# Mutating an antibody Fv against a rosid chromo domain-containing protein

The target is a chromo domain-containing protein from rosids, possibly just one domain of it: MKDLSRDESKRAPITVVTAFDKDVEYILADRVIQKRGVPNYTEYLVKWKGLPDSEVSWERGDTLWQFTEHIQQYKDEDATMTS

The starting Fv, with VH and VL each numbered sequentially: VH: QVQLPESGPRLVKPSETLSLTCSVSGESGSVGSGTLTWIRQHPGKGLEWIGNIINGEIIKYSPSLKTRLTISIDTSKNQFYLRLNSATAADTAVYYCARWIPGSGRSDDDDAAKVVWGQGTTVTVSS VL: DIVMTQSPLSLPVTPGEPASISCRSSQSLYDEDFGNQLDWYLQKPGQSPQLLIYLAYNRASGVPDRFSGSGSGTYFTLKISRVEAEDVGVYYCMQKTNLLFTFGQGTKVEIK

Predicted starting complex, target first:
Amino acid sequence: MKDLSRDESKRAPITVVTAFDKDVEYILADRVIQKRGVPNYTEYLVKWKGLPDSEVSWERGDTLWQFTEHIQQYKDEDATMTS
Amino acid sequence: QVQLPESGPRLVKPSETLSLTCSVSGESGSVGSGTLTWIRQHPGKGLEWIGNIINGEIIKYSPSLKTRLTISIDTSKNQFYLRLNSATAADTAVYYCARWIPGSGRSDDDDAAKVVWGQGTTVTVSS
Amino acid sequence: DIVMTQSPLSLPVTPGEPASISCRSSQSLYDEDFGNQLDWYLQKPGQSPQLLIYLAYNRASGVPDRFSGSGSGTYFTLKISRVEAEDVGVYYCMQKTNLLFTFGQGTKVEIK
Repeated sequence: MKDLSRDESKRAPITVVTAFDKDVEYILADRVIQKRGVPNYTEYLVKWKGLPDSEVSWERGDTLWQFTEHIQQYKDEDATMTS
Repeated sequence: QVQLPESGPRLVKPSETLSLTCSVSGESGSVGSGTLTWIRQHPGKGLEWIGNIINGEIIKYSPSLKTRLTISIDTSKNQFYLRLNSATAADTAVYYCARWIPGSGRSDDDDAAKVVWGQGTTVTVSS
Repeated sequence: DIVMTQSPLSLPVTPGEPASISCRSSQSLYDEDFGNQLDWYLQKPGQSPQLLIYLAYNRASGVPDRFSGSGSGTYFTLKISRVEAEDVGVYYCMQKTNLLFTFGQGTKVEIK
């Protein structure tokens, strides 16, 4: 069992329950990170399945390679909203 | 602790089906999440990818094995399976299952993407 | 199919000195959404492989900072700034574009 001393009332433990079963519920937003001398990269705001809205987090796109379908769904929905 | 034991017959006769099971311990999460992978290593050779099942839904097979290959899961038993039909001596290898952790990219640092590997099981195809 | 070619295939090293391994892909591994889809693995003698570097640049948990990855597109490099005896084994690059994996041939690192 993982050794966590954090407050569990707020969120599921990352290393015991959520680290291996953490799954994307949907993508909320995206942003491009631009820094001088560094290649641009995209981050996505992720709502995690089974976690509350307070646990949403910005994640680098490159770490989300398993969630191609969620990314595509977000892009499809975002395109219809902006057009 | 996370464990991915591989099991199945260690000796397979030519033309028969090579069948392996990867058991995922209940505390390590569901086989319906993440990317479950079969990889093999021939004697004295490098690693060769066999196939993936991603989030329990998307299946990808190595093109060289695709016509003989079936991978699947059983979420109630939390098991991940390999079937390779029409085995030949060229299928003799150590077989590994591995799991790429879902959502482990919440941080570039401490929750970085992780892969858990089984210990491997040797399968010999011989008459 | 994507072909992954490693160089060198055998790399004798002296402890304390740097080492460098290259990996070339037959197609670009860069994805606009997912970045450079290349990982590095180490298989120590008698062990299962372990992840060292994911997505070209990122050290996996517990991997010492003497390991670093660089490159983009079709050419990638793994560097060990100062080799230690525990770093011996076979190093593999692996591409994972489109959820299809391909390993390089491996680079055997051993103490000379």

All structures and outcomes here are computed predictions, and none has been confirmed by experiment.

## Candidate 1: VH proline 102 to aspartate; VL phenylalanine 34 to tryptophan and phenylalanine 101 to tyrosine

These residues sit in CDR-H3, CDR-L1 and CDR-L3. The starting design has no reliable placement on the target, so their contacts are unknown. The prediction for this candidate is a regression from the start. It cannot be placed reliably either, which leaves the decline unexplained.

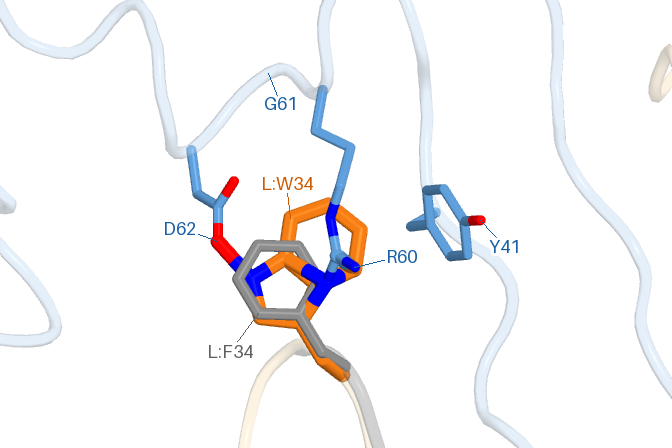
VL phenylalanine 34 to tryptophan, overlaid on the new pose near target Tyr41, Arg60 and Asp62, with the old side chain gray, the new one orange and the target blue. Here and below, any dashes link polar atoms that lie close in one sampled model; the description keeps to bonds found in a majority of the models.

## Candidate 2: VL glycine 35 to threonine, tyrosine 54 to phenylalanine and phenylalanine 101 to leucine

The positions lie in CDR-L1, the framework and CDR-L3, again without known partners. With these mutations, predicted binding appears diminished. No dependable pose emerges to show why, and the starting design stays.

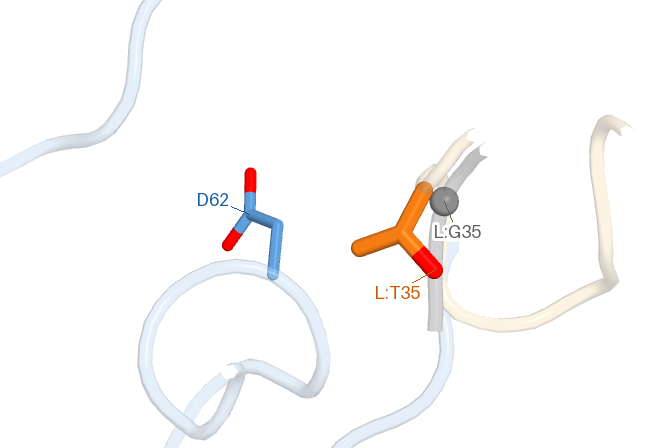
VL glycine 35 to threonine near target Asp62, with the old binder overlaid on the new pose.

## Candidate 3: VH threonine 35 to proline; VL phenylalanine 34 to leucine and leucine 55 to isoleucine

CDR-H1 loses a hydroxyl and a backbone NH, CDR-L1 loses a ring, and CDR-L2 gains a beta-branched side chain. The original contacts are unknown. In the model, this variant behaves as a compromised binder. Its placement is too uncertain to suggest a cause, and it is dropped.

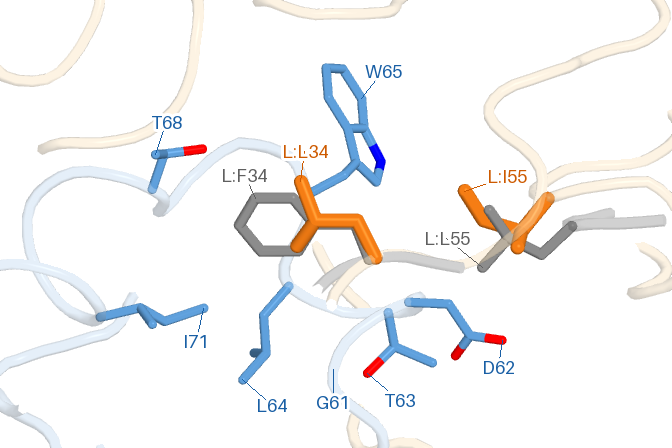
VL phenylalanine 34 to leucine and leucine 55 to isoleucine near target Asp62, Leu64 and Trp65.

## Candidate 4: VH serine 30 to proline and glycine 103 to phenylalanine; VL phenylalanine 34 to aspartate

These mutations restrict the backbone in CDR-H1 and CDR-H3 and add a charge to CDR-L1, all at sites without assigned contacts. Introduce them and what you get is a decline in predicted binding. There is still no trustworthy pose to interpret, so the start remains the best design so far.

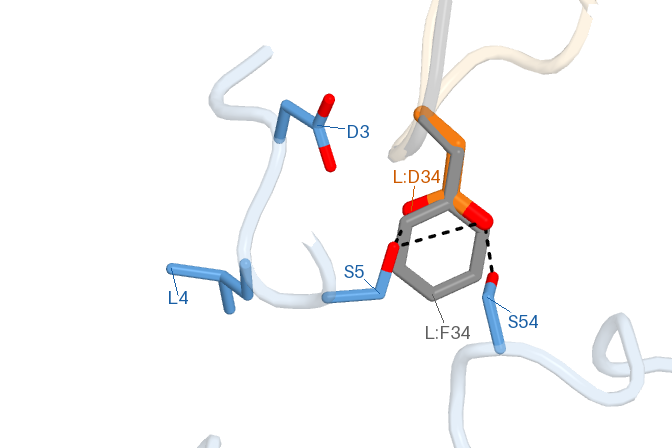
VL phenylalanine 34 to aspartate, overlaid on the new pose near target Asp3, Leu4 and Ser5.

## Candidate 5: VH isoleucine 101 to leucine, glycine 105 to arginine and alanine 112 to leucine

All three are CDR-H3 residues with no known partners. The computed verdict is improved binding, and this becomes the best design so far.

A credible pose now appears. VH Leu101 and Leu112 rest against target Phe20, and the VH Leu101 backbone hydrogen bonds to target Gln66. VH Arg105 lies against target Trp48 and forms a salt bridge with target Glu55. Covering aromatic surface and pairing charges could both help, but this candidate cannot separate their contributions.

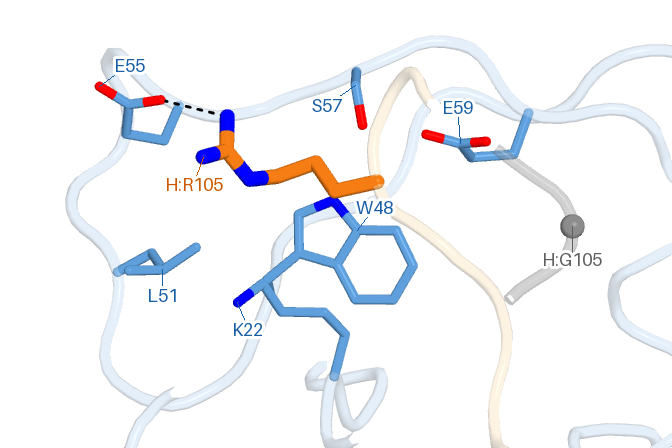
VH glycine 105 to arginine, overlaid on the new pose near target Lys22, Trp48 and Glu55.

## Candidate 6: VH serine 28 to aspartate, asparagine 55 to glutamine and aspartate 110 to serine

VH Ser28 grazes target Phe20 and Asp21, while VH Asp110 has no regular partner. In CDR-H2, Asn55 hydrogen bonds to the target Gln66 backbone and touches target Phe67. The prediction is essentially no change from the best design so far, which stays.

VH Gln55 keeps the ring contact but loses the hydrogen bond, and the other two new residues engage nothing consistently. The pose shifts, costing VL Asp33 its backbone bond to target Asp62. Neither bond seems indispensable.

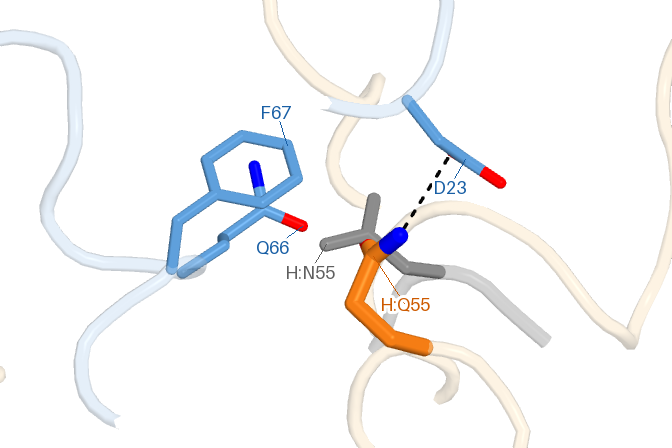
VH asparagine 55 to glutamine near target Asp23, Gln66 and Phe67.

## Candidate 7: VH serine 33 to arginine and proline 102 to leucine; VL phenylalanine 34 to aspartate

VH Ser33 hydrogen bonds to target Asp23, and VH Pro102 lies along target Phe20, Asp21 and Lys22. VL Phe34 nestles among target Leu64, Trp65, Thr68 and Ile71. With these mutations, predicted binding appears greatly diminished, and they are discarded.

The pose becomes unreliable. Pushing a carboxylate into a largely hydrophobic patch is a plausible cause, though either VH mutation could contribute.

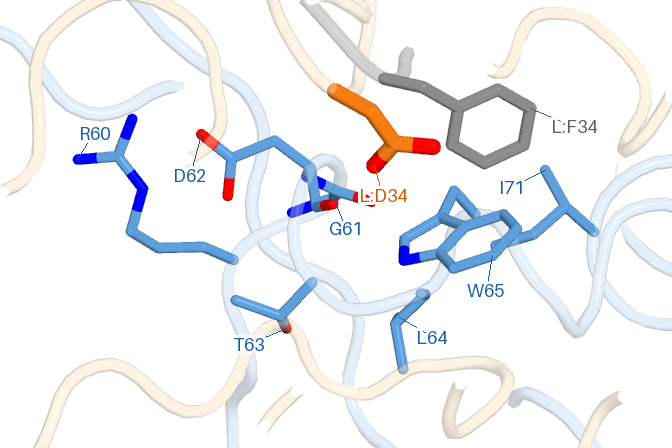
VL phenylalanine 34 to aspartate, overlaid on the earlier pose near target Leu64, Trp65 and Ile71.

## Candidate 8: VH arginine 105 to serine and arginine 106 to lysine; VL phenylalanine 101 to tyrosine

VH Arg105 engages target Trp48 and Glu55, VH Arg106 has no lasting contact, and VL Phe101 leans on target Trp65. This variant behaves as a severely compromised binder in the model and is not kept.

No clear pose survives. The lost VH Arg105 contacts or a new hydroxyl beside target Trp65 might matter, but the cause cannot be assigned.

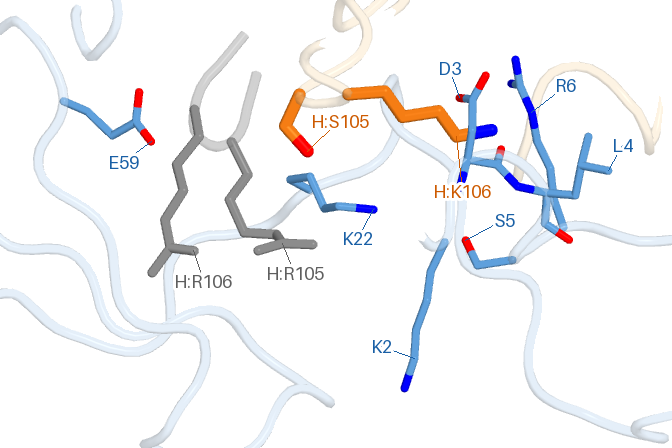
VH arginine 105 to serine and arginine 106 to lysine, overlaid on the earlier pose near target Asp3, Lys22 and Glu59.

## Candidate 9: VH leucine 101 to isoleucine, arginine 105 to glycine and leucine 112 to phenylalanine

Both leucines touch target Phe20, and the arginine reaches target Trp48 and Glu55. Make these mutations and you get no real shift in predicted binding, so candidate 5 stays.

VH Ile101 only brushes target Gln66, VH Gly105 brushes target Glu59 and Thr63, and VH Phe112 has no stable partner. The salt bridge therefore looks dispensable here. This candidate differs from the start only at VH 112, suggesting that a larger hydrophobic residue there is enough for the gain, perhaps by shaping the loop.

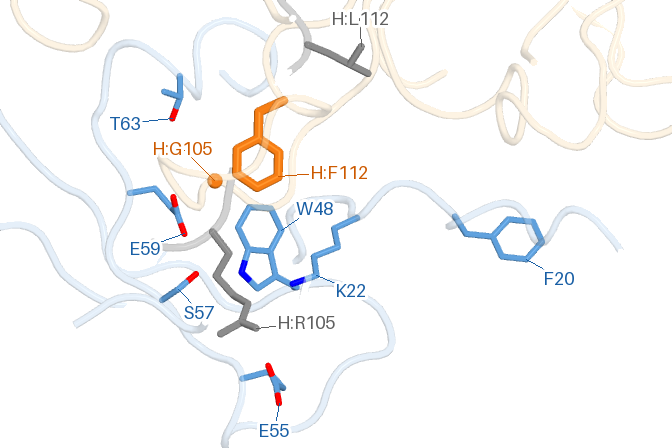
VH arginine 105 to glycine and leucine 112 to phenylalanine near target Phe20, Trp48 and Glu55.

## Candidate 10: VH isoleucine 54 to tryptophan, arginine 105 to tyrosine and arginine 106 to lysine

VH Ile54 in CDR-H2 sits against target Gln66. Of the arginines, only VH Arg105 has regular partners, target Trp48 and Glu55. The predicted verdict is reduced binding, and candidate 5 stays.

The placement turns uncertain. Tryptophan may crowd target Gln66, although VH Lys106, shared with candidate 8, is also a suspect.

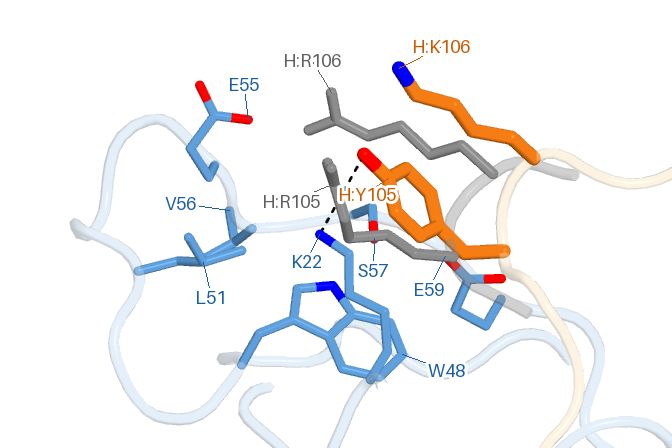
VH arginine 105 to tyrosine and arginine 106 to lysine near target Trp48, Glu55 and Glu59.

## Candidate 11: VH glycine 29 to proline; VL phenylalanine 34 to tryptophan and leucine 55 to phenylalanine

VH Gly29 skims target Asp21, VL Phe34 occupies the patch around target Leu64 and Trp65, and VL Leu55 touches target Asp62. The prediction is a regression from the best design so far, which is retained.

The model no longer settles on a pose. The larger VL side chains may fit poorly despite being hydrophobic, or proline may distort CDR-H1.

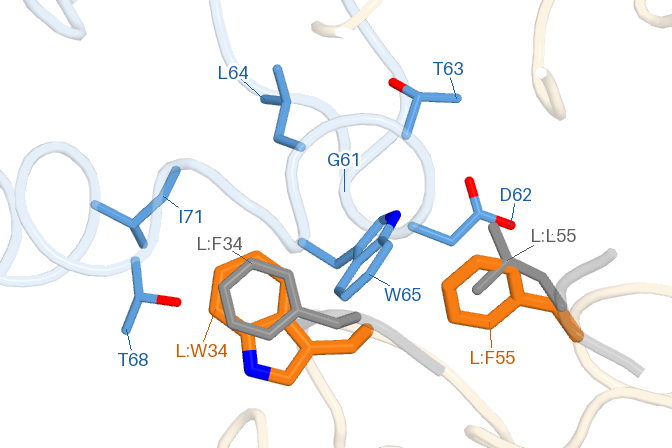
VL phenylalanine 34 to tryptophan and leucine 55 to phenylalanine near target Asp62, Trp65 and Ile71.

## Candidate 12: VH isoleucine 58 to lysine and alanine 113 to glutamine; VL aspartate 33 to valine

VH Ile58 touches target Glu69, while VH Ala113 has no consistent partner. VL Asp33 contacts and hydrogen bonds to target Tyr44, pairs with target Lys75, and shares a backbone hydrogen bond with target Asp62. With these mutations, predicted binding appears enhanced, and all three carry forward.

VH Lys58 forms a salt bridge with target Glu69, and VH Gln113 meets target Trp65. VL Val33 keeps the backbone bond and trades its polar side-chain interactions for packing against target Tyr44 and Ile71. The likely theme is better matching, with a base beside an acid and a nonpolar group beside nonpolar surface, though no mutation is tested alone.

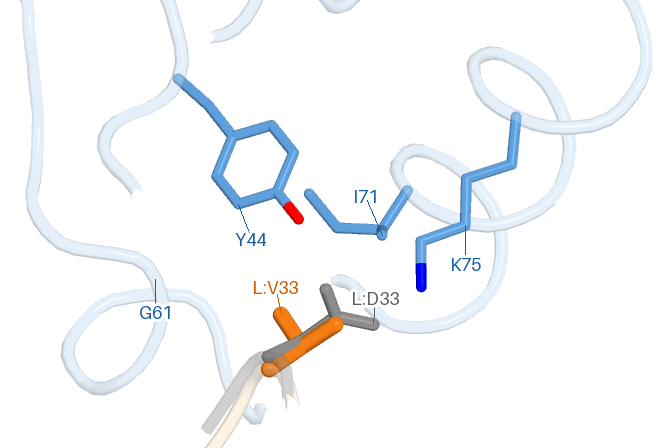
VL aspartate 33 to valine near target Tyr44, Ile71 and Lys75.

## Candidate 13: VH asparagine 55 to glycine and arginine 105 to proline; VL lysine 96 to arginine

VH Asn55 contacts target Gln66 and Phe67, VH Arg105 contacts target Trp48 and Glu55, and VL Lys96 lies against target Trp65. In the model, this variant behaves much like the best design so far and is not adopted.

The pose moves and VH Gly55 disengages. VH Pro105 rests on target Lys22 and Trp48, while VL Arg96 still meets target Trp65. Packing may offset the missing polar bonds.

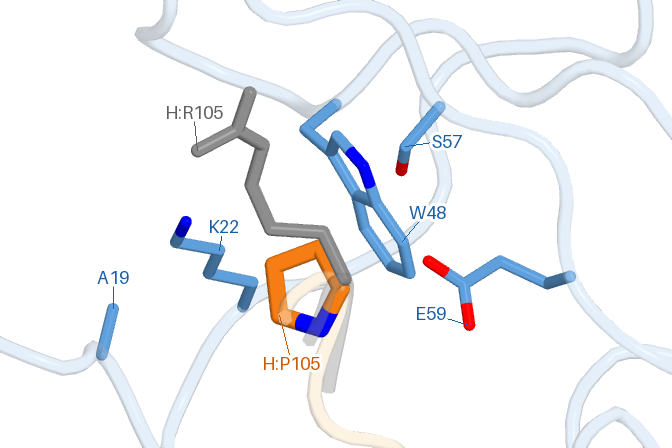
VH arginine 105 to proline, overlaid on the new pose near target Lys22 and Trp48.

## Candidate 14: VH serine 33 to glycine, threonine 35 to serine and arginine 105 to isoleucine

VH Ser33 now only grazes target Asp21 and Asp23. VH Thr35 hydrogen bonds to target Gln66 through both backbone and side chain, and VH Arg105 still meets target Trp48 and Glu55. Introduce these mutations and you get a steep decline in predicted binding, so candidate 12 stays.

No reliable pose remains. Since glycine and proline are tolerated at VH 105 in other candidates, a loosened CDR-H1 or an ill-fitting isoleucine seems likelier than the lost charge alone.

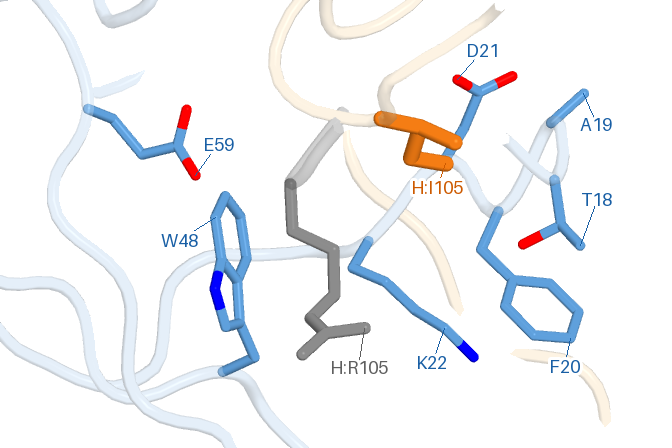
VH arginine 105 to isoleucine, overlaid on the earlier pose near target Phe20, Lys22 and Trp48.

## Candidate 15: VH asparagine 55 to phenylalanine and arginine 106 to tyrosine; VL lysine 96 to tyrosine

VH Asn55 engages target Gln66 and Phe67, VH Arg106 just reaches target Val16, and VL Lys96 flanks target Trp65. The computed verdict is sharply reduced binding, and the candidate is dropped.

Its placement is unresolved. Candidate 13 tolerates changes at VH 55 and VL 96, so the trouble may be aromatic bulk or the loss of two positive charges against an acid-rich site.

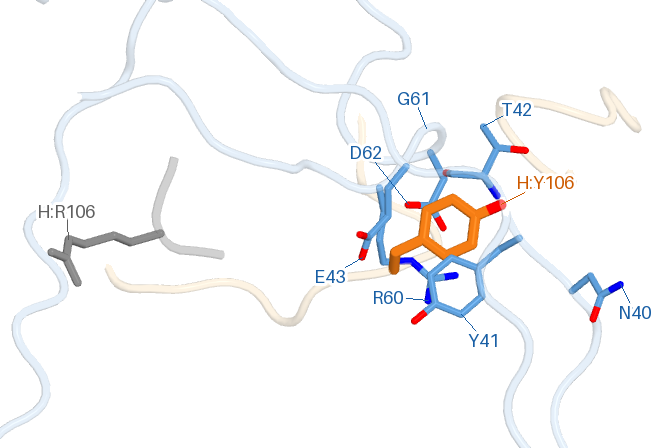
VH arginine 106 to tyrosine, overlaid on the earlier pose near target Tyr41, Glu43 and Arg60.

## Candidate 16: VH glutamate 57 to arginine and glutamine 113 to glutamate; VL aspartate 31 to histidine

VH Glu57 brushes target Lys49, VH Gln113 touches target Trp65, and VL Asp31 has no regular partner. The prediction is no appreciable change from the best design so far, which stays.

In a shifted pose, VH Arg57 pairs with target Asp23 but also approaches target Lys49, so attraction and repulsion may cancel. VH Glu113 keeps the tryptophan contact, and VL His31 remains unengaged.

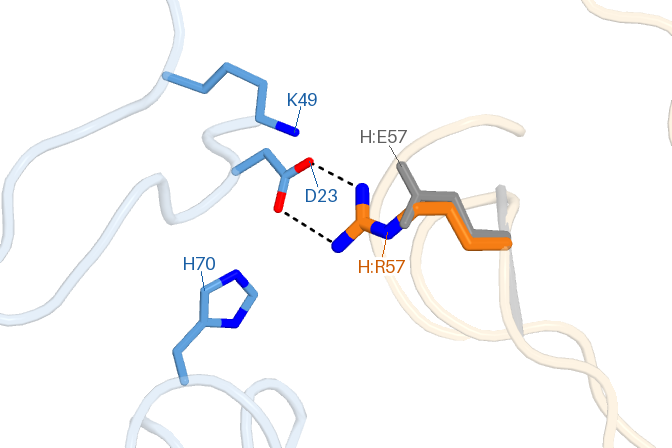
VH glutamate 57 to arginine, overlaid on the new pose near target Asp23, Lys49 and His70.

## Candidate 17: VH glycine 29 to serine and leucine 36 to tryptophan; VL leucine 100 to glutamine

None of these CDR-H1 and CDR-L3 residues contacts the target consistently. With the mutations, predicted binding appears greatly enhanced, and they are kept.

VH Ser29 only grazes target Asp21, and the other two still lack stable partners. The pose shifts, giving VH Pro102 contact with target Asp23 and a backbone hydrogen bond to target Gln66. Meanwhile, VH Asn55 leaves target Phe67, VL Glu32 loses its salt bridge to target Lys75, and VH Glu57 nears the like-charged target Glu69. These contacts do not explain so large a gain; an indirect effect on loop shape is possible.

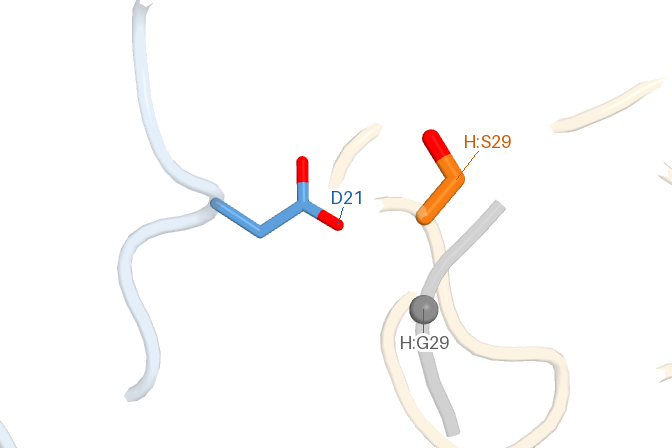
VH glycine 29 to serine near target Asp21.

## What the predictions favor against this target

Candidate 17 is the overall best, predicted to bind far better than the start, with moderate confidence in its interface: VH: QVQLPESGPRLVKPSETLSLTCSVSGESSSVGSGTWTWIRQHPGKGLEWIGNIINGEKIKYSPSLKTRLTISIDTSKNQFYLRLNSATAADTAVYYCARWLPGSRRSDDDDLQKVVWGQGTTVTVSS VL: DIVMTQSPLSLPVTPGEPASISCRSSQSLYDEVFGNQLDWYLQKPGQSPQLLIYLAYNRASGVPDRFSGSGSGTYFTLKISRVEAEDVGVYYCMQKTNLQFTFGQGTKVEIK

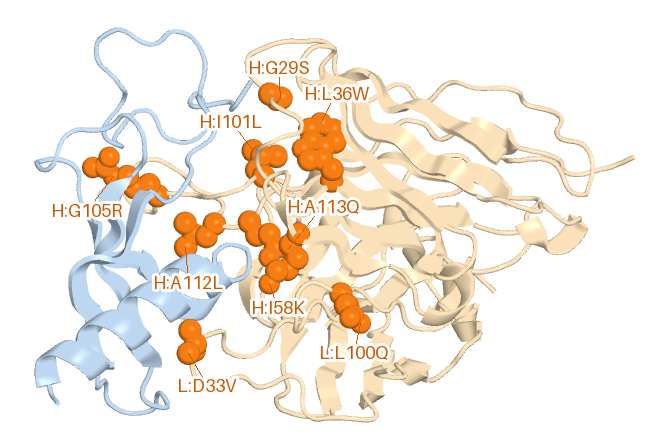
The final complex, with the target pale blue, the binder pale orange and side chains that differ from the start as orange spheres.

The predictions favor close packing around target Trp65, supplied by VH Trp100 and VL Phe34, Gln37, Lys96, Leu99 and Phe101. Next door, the small nonpolar VL Val33 covers target Tyr44 and Ile71. Target Gln66 takes hydrogen bonds from the compact polar VH Thr35 and Asn55 and the backbones of VH Leu101 and Pro102. A sizeable hydrophobic residue is favored at VH 112.

Complementary charges surround this core. VH Lys58, Arg99, Arg105 and Arg106 pair with target Glu69, Asp21, Glu55 and Glu43 respectively, although VH Arg105 appears replaceable. VH Asp108 and Asp109 pair with target Lys22. VH Ser29, VH Trp36 and VL Gln100 are favored as a set despite making almost no contact.

The predictions argue against replacing VL Phe34 or Phe101, or VH Ser33, Thr35, Pro102 or Arg106, and against large aromatics at VH 54, VH 55 or VL 96. Every candidate with such a mutation fares worse, but always alongside other mutations, so each warning is an inference.